# Mutating a nanobody against a bacterial nucleotidyltransferase domain

The surface covered by this nanobody ran from a helix bearing neighbouring phenylalanines, across a strand, to a stretch of short helices and loops, mixing hydrophobic side chains with acidic ones. It belonged to a bacterial polymerase beta nucleotidyltransferase domain-containing protein.

Target sequence: MTKKINFEKKTIKKICEENDIKYLGLFGSYARNEANQKSDVDLLVSFIKSKGFFELVQIENKFSKAFNVKVDLVTKNALNVYLKPYVNKDLKTLYNVNTR

Starting binder: QVQLVESGGGLVQPGGRLRLSCAASGFTFAYYDMQWYRQSPGTERELVAAIMAADNETDYGDSVKGRFTISRDNAKTTVYLEMNSLKPEDTATYYCSARHVGRTYWGRGTQVTVSS

Backbone model:
Amino acid sequence: MTKKINFEKKTIKKICEENDIKYLGLFGSYARNEANQKSDVDLLVSFIKSKGFFELVQIENKFSKAFNVKVDLVTKNALNVYLKPYVNKDLKTLYNVNTR
Amino acid sequence: QVQLVESGGGLVQPGGRLRLSCAASGFTFAYYDMQWYRQSPGTERELVAAIMAADNETDYGDSVKGRFTISRDNAKTTVYLEMNSLKPEDTATYYCSARHVGRTYWGRGTQVTVSS
């Protein structure tokens, strides 16, 4: 049975603005409507300002609490040439600072 | 089959040192960022140190900065945590973690006990 999550726009906007997020996109099983109870939410993120790994984990936890599910944040720098096509194929934009 | 096996824990006196190892198998080690987490009974699991796959950049929790050193050996598919100037507050189960795009693997943990 597939699992659905409400990606509430106001909540996403608040977290993104507070944490200097330029882009946030959904990919993976939740983007394909194939998620089950064990599925993590996969989010692609880019930042206006560089973030260290500890900051990234803190932001990831904010999204996990907001969605009540484990969230895996993936930065653009973590994507390699082999993974980009697979991520981009599923990608659904949740937040973009340039499209208020 | 993915495995992360921690070793090197034990009982040590305050001010002492230990070196933890985490042997990895079942995945392409060089692609994965590696982390050490720790957890004491009744507390949440705490990120201690991380080392990035792409450039070997390291990051540390404030409570361990200057005392702990994370390193990795891609040829041996192993990540290390060198722990110096150990304090009773460092007593915990230490977990190795491997992370790459939508995937996180965990070891079973190794106990570190710093006697007071």

Nothing was measured experimentally; all structures and binding effects were computational predictions. Numbering runs sequentially along each chain, without an antibody scheme, and every mutation was in the binder.

Initially, binder Q35, L47, A50, M52 and D59 gathered around target F53. From the binder's CDR3 loop, R99 paired with target E60, while H100 and V101 lay against target L83. This was the first working design, and each variant was built from and compared with the working design of the moment.

## R to G at position 99, V to P at 101, R to Y at 103, T to L at 104

With these CDR3 mutations, predicted binding stayed about where it was. The binder shifted, and G99 gave up the arginine's salt bridge to target E60. P101 left the patch around target V74 and L83 for F53, L56 and V57. Binder Y103 took over the vacated patch and hydrogen-bonded to target D42, while L104 reached target F53. Gains may have offset losses, and the working design was unchanged.

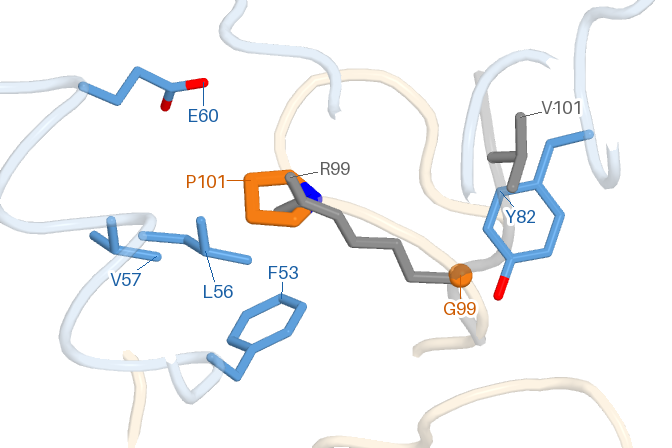
V to P at 101 and R to G at 99 near target F53, L56, V57 and E60, with the old binder laid onto the new pose (old side chains gray, new orange, target blue). The close-ups each come from a single predicted structure, whose polar contacts are dashed; a bond that most other predictions lack is treated as absent in the text.

## A to K at position 50

Binding-wise, the lysine variant was predicted to be severely impaired. The CDR2 alanine had rested against target F53, and with lysine no reliable binding arrangement emerged. A long, charged side chain probably fitted poorly beside that ring.

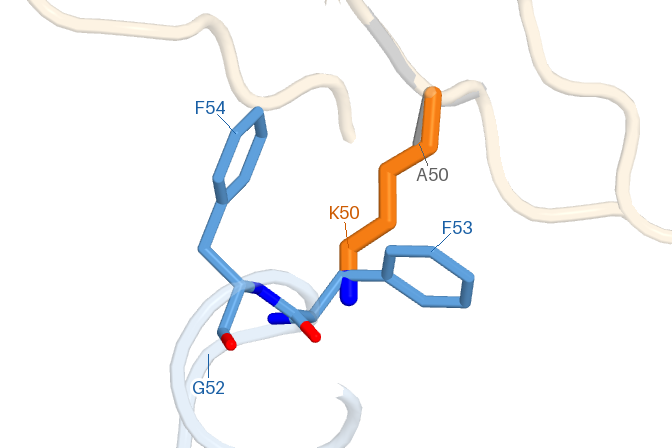
A to K at 50, laid onto the earlier pose near target G52, F53 and F54.

## D to L at position 59, R to L at 99, H to Q at 100, G to M at 102

This combination was expected to leave the binder far less able to bind. It removed the side chains through which binder D59 hydrogen-bonded to the target F53 backbone and R99 paired with target E60. The model could not place the variant with confidence, and no single mutation could be blamed.

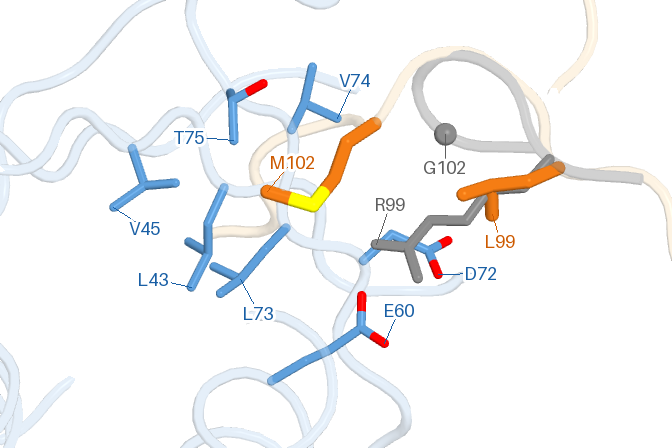
G to M at 102 and R to L at 99, laid onto the earlier pose near target E60, D72, L73 and V74.

## M to F at position 52

Under this CDR2 mutation, predicted affinity went up. Methionine had packed against target F53, whereas phenylalanine also covered G52 and L56, suggesting that a flat ring filled this hydrophobic surface better. Elsewhere, binder Y31, D33 and A54 gained contact with target N80, F53 and N77, respectively, while binder L47 left target V57 and V101 left target L79. This became the working design.

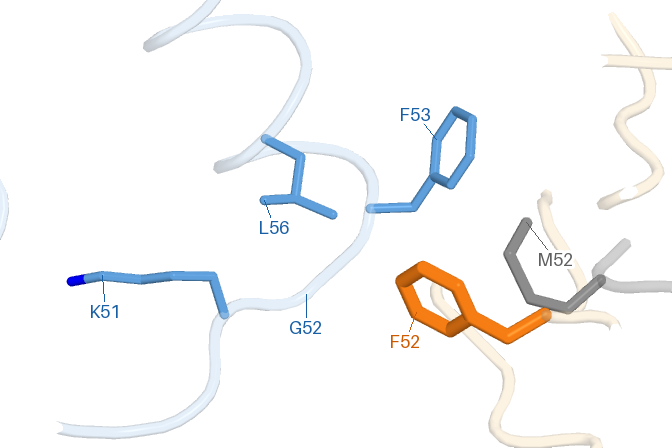
M to F at 52 beside target G52, F53 and L56.

## D to N at position 33, A to F at 50, D to M at 59, G to S at 102

Adding these mutations was predicted to make binding much weaker. Binder D33, A50 and D59 had all contacted target F53, and the backbone of binder G102 had hydrogen-bonded to target D72. No dependable complex was found. Crowding at position 50 and lost hydrogen bonds at 59 were both plausible causes.

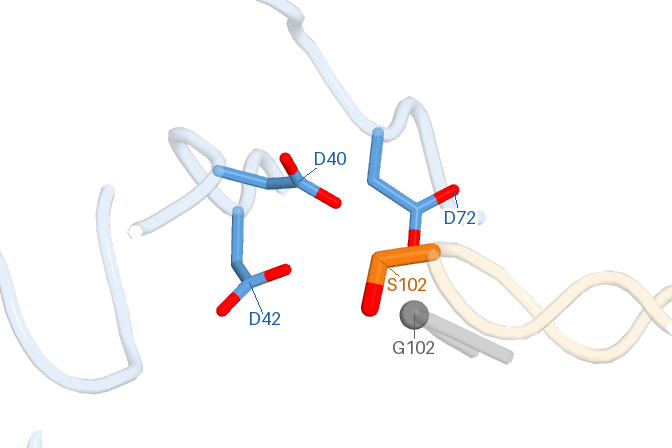
G to S at 102, laid onto the earlier pose near target D40, D42 and D72.

## Y to Q at position 31, F to M at 52, D to E at 59, R to G at 99

When it came to this set, modelled binding got worse. The binder moved, and Q31 traded packing on target N80 for a backbone hydrogen bond to Y82. Binder E59 preserved the hydrogen bonds to the target F53 and F54 backbone. However, M52 no longer covered target G52 and L56, and G99 lacked the salt bridges to target E60 and, by now, D72. Those losses may have outweighed the new contacts.

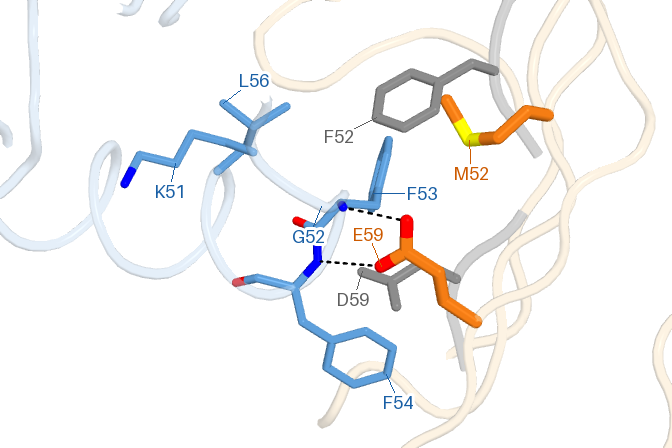
D to E at 59 and F to M at 52 beside target G52, F53, F54 and L56.

## A to Q at position 50

In binding terms, the glutamine variant was computed to be badly impaired. Alanine had fitted against target F53, but with glutamine the model again found no convincing placement. Since glutamine is neutral, size seemed a better explanation than charge at this position.

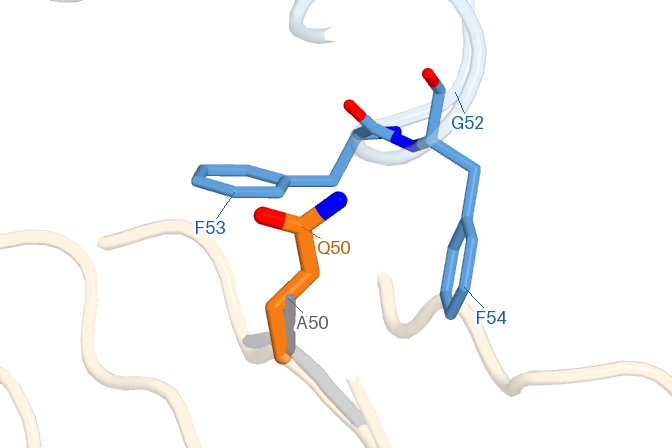
A to Q at 50, laid onto the earlier pose near target G52, F53 and F54.

## A to Y at position 54

The tyrosine was expected to leave the binder about as able to bind as before. Both side chains at this CDR2 position touched target N77, so the ring apparently had room but found no new partner. It was not adopted here.

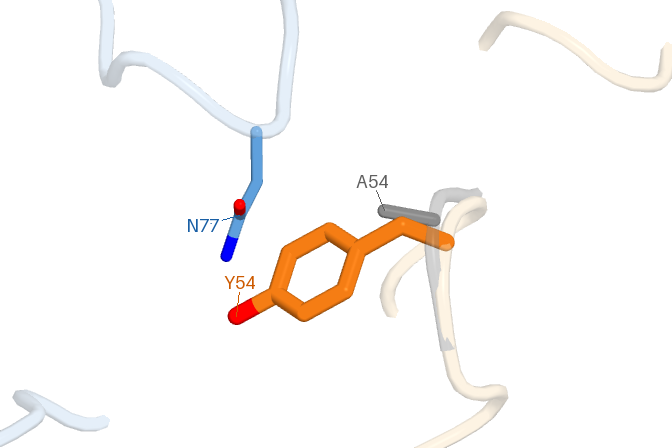
A to Y at 54 beside target N77.

## D to T at position 33, D to Y at 59, R to G at 99, G to S at 102

Under these mutations, predicted affinity fell sharply. They altered the binder's contacts with target F53 and F54 and with E60 and D72 at once, and no trustworthy complex resulted. Binder G99 had appeared in well-placed variants before, so it was unlikely to be the whole explanation.

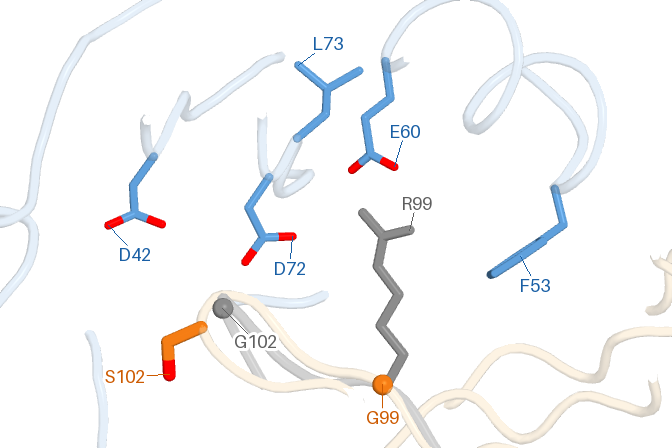
G to S at 102 and R to G at 99, laid onto the earlier pose near target D42, E60, D72 and L73.

## Y to F at position 31

Putting phenylalanine into CDR1 was predicted to make binding tighter. Tyrosine had packed against target N80; phenylalanine kept that contact and added Y82, although binder H100 came away from target L83. Removing the hydroxyl perhaps let the ring settle closer to the target's tyrosine. This became the working design.

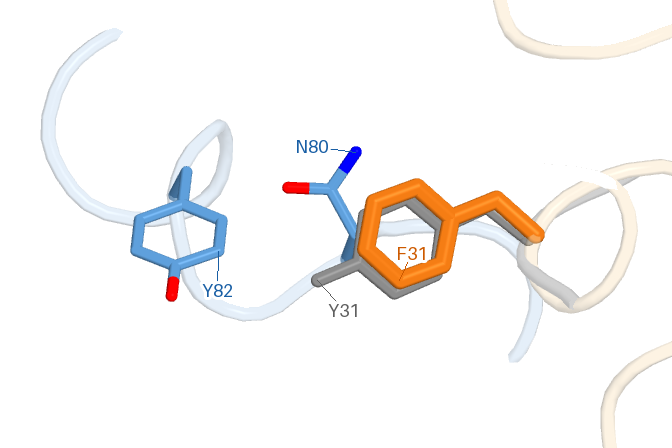
Y to F at 31 beside target N80 and Y82.

## A to T at position 50, A to T at 54, D to E at 59, V to P at 101

As for this combination, computed binding got worse. Binder T50 still touched target F53 and E59 kept its hydrogen bonds, but T54 lost target N77. P101 held target V74 while exchanging F27 and L83 for A78 and Y82, and binder F31 lost target N80 and Y82. The cause could not be isolated, though threonine at 50 at least allowed a complex to be modelled.

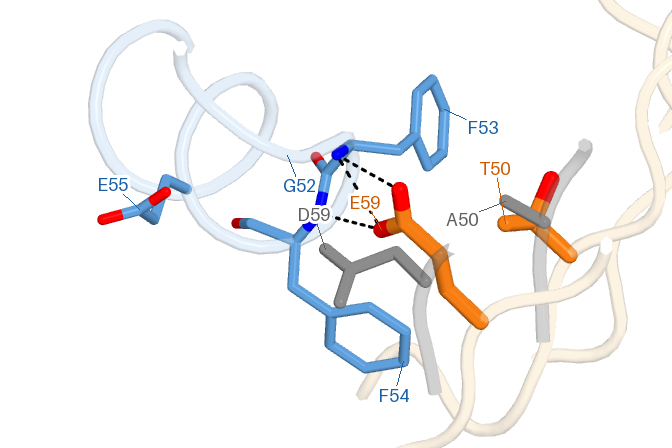
D to E at 59 and A to T at 50 beside target G52, F53 and F54.

## G to N at position 102

Binding-wise, the asparagine variant was predicted to be impaired. Its backbone hydrogen bond to target D72 survived, so the contacts did not explain the decline. Glycine may have permitted a CDR3 conformation that other residues adopt less easily.

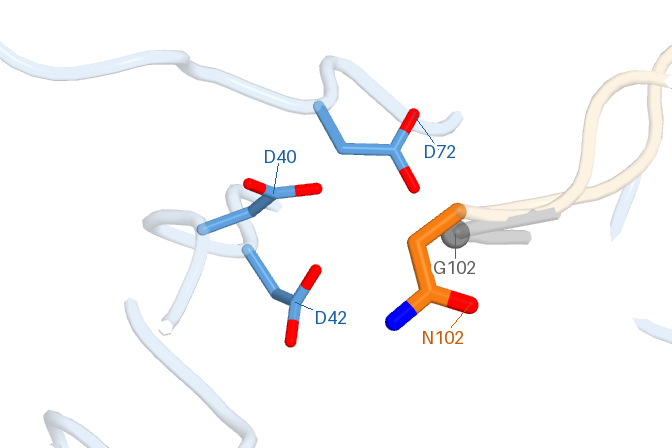
G to N at 102 near target D40, D42 and D72.

## A to S at position 30, A to Y at 54, E to K at 57, T to I at 104

These mutations were expected to leave the binder better able to bind. Binder Y54 touched target N77 as alanine had, K57 only brushed target S50, and neither S30 nor I104 made lasting contact. The contacts offered little explanation, and tyrosine alone had earlier been neutral. The whole set passed into the working design.

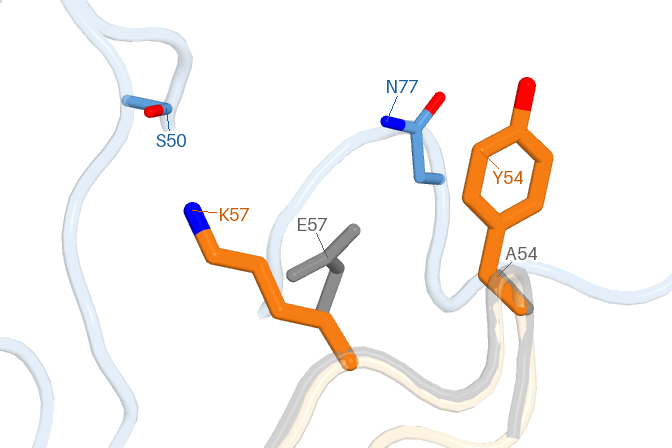
A to Y at 54 and E to K at 57 near target N77 and S50.

## H to L at position 100

Under this CDR3 mutation, modelled affinity dropped steeply. In the working design, histidine now hydrogen-bonded to target N80 and the backbone of A78. Leucine's side chain could do neither and merely grazed target L83, suggesting that the site rewarded polar contacts.

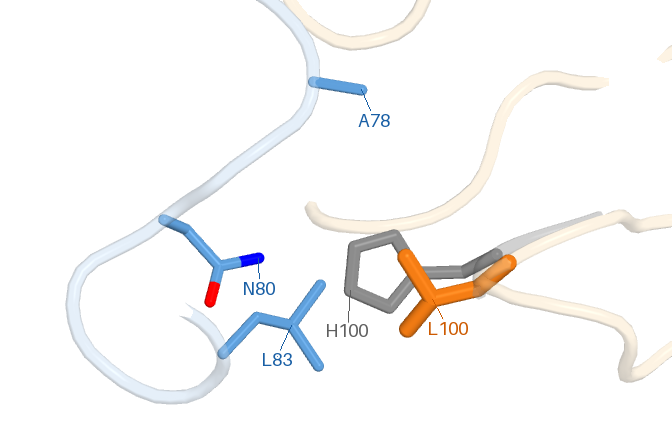
H to L at 100 near target A78, N80 and L83.

## H to F at position 100

Introducing phenylalanine was predicted to make binding weaker, though less drastically than leucine. It also forfeited the hydrogen bonds to target A78 and N80, but packed against L83, which may have partly compensated.

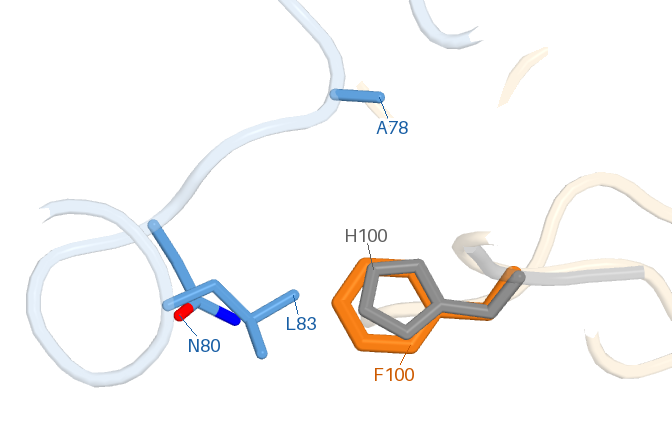
H to F at 100 near target A78, N80 and L83.

## Y to N at position 54

With asparagine here, predicted binding got worse. Tyrosine had lain against target N77, which asparagine scarcely touched. Alanine had also made that contact, so nonpolar packing seemed to matter more than size.

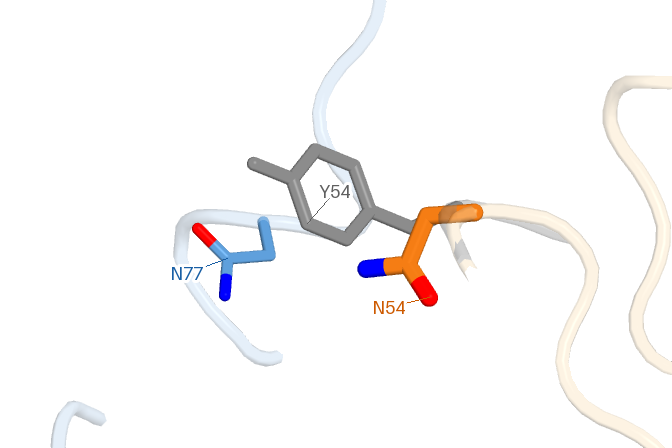
Y to N at 54 near target N77.

## What the target wanted from a binder

The best design carried S30, F31, F52, Y54, K57 and I104. It was predicted to bind far better than the start, with moderate confidence in its interface.

Final binder: QVQLVESGGGLVQPGGRLRLSCAASGFTFSFYDMQWYRQSPGTERELVAAIFAYDNKTDYGDSVKGRFTISRDNAKTTVYLEMNSLKPEDTATYYCSARHVGRIYWGRGTQVTVSS

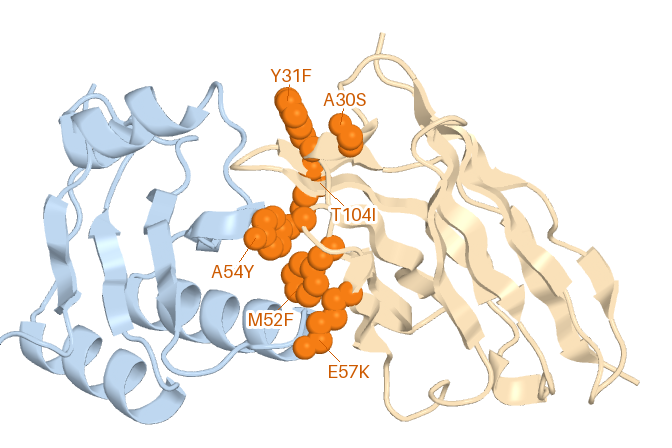
The final complex, with the target pale blue, the binder pale orange and side chains differing from the start as orange spheres.

The predictions favored surrounding target F53 with binder D33, Q35, L47, a small A50 and an aromatic F52, with an acidic residue at 59 bonding to the target F53 and F54 backbone. They also favored phenylalanine at binder position 31 against target N80 and Y82, and a side chain at 54 able to pack on target N77.

In CDR3, the preferred arrangement had binder R99 pairing with target E60 and D72, H100 hydrogen-bonding to target A78 and N80, hydrophobic V101 against target F27, V74 and L83, and G102 beside target D72. Positions 59, 99 and 101 were changed only in combinations, so their individual importance was less certain. The clearest predicted things to avoid were long side chains at binder position 50, purely hydrophobic replacements at 100, and asparagine at 54 or 102.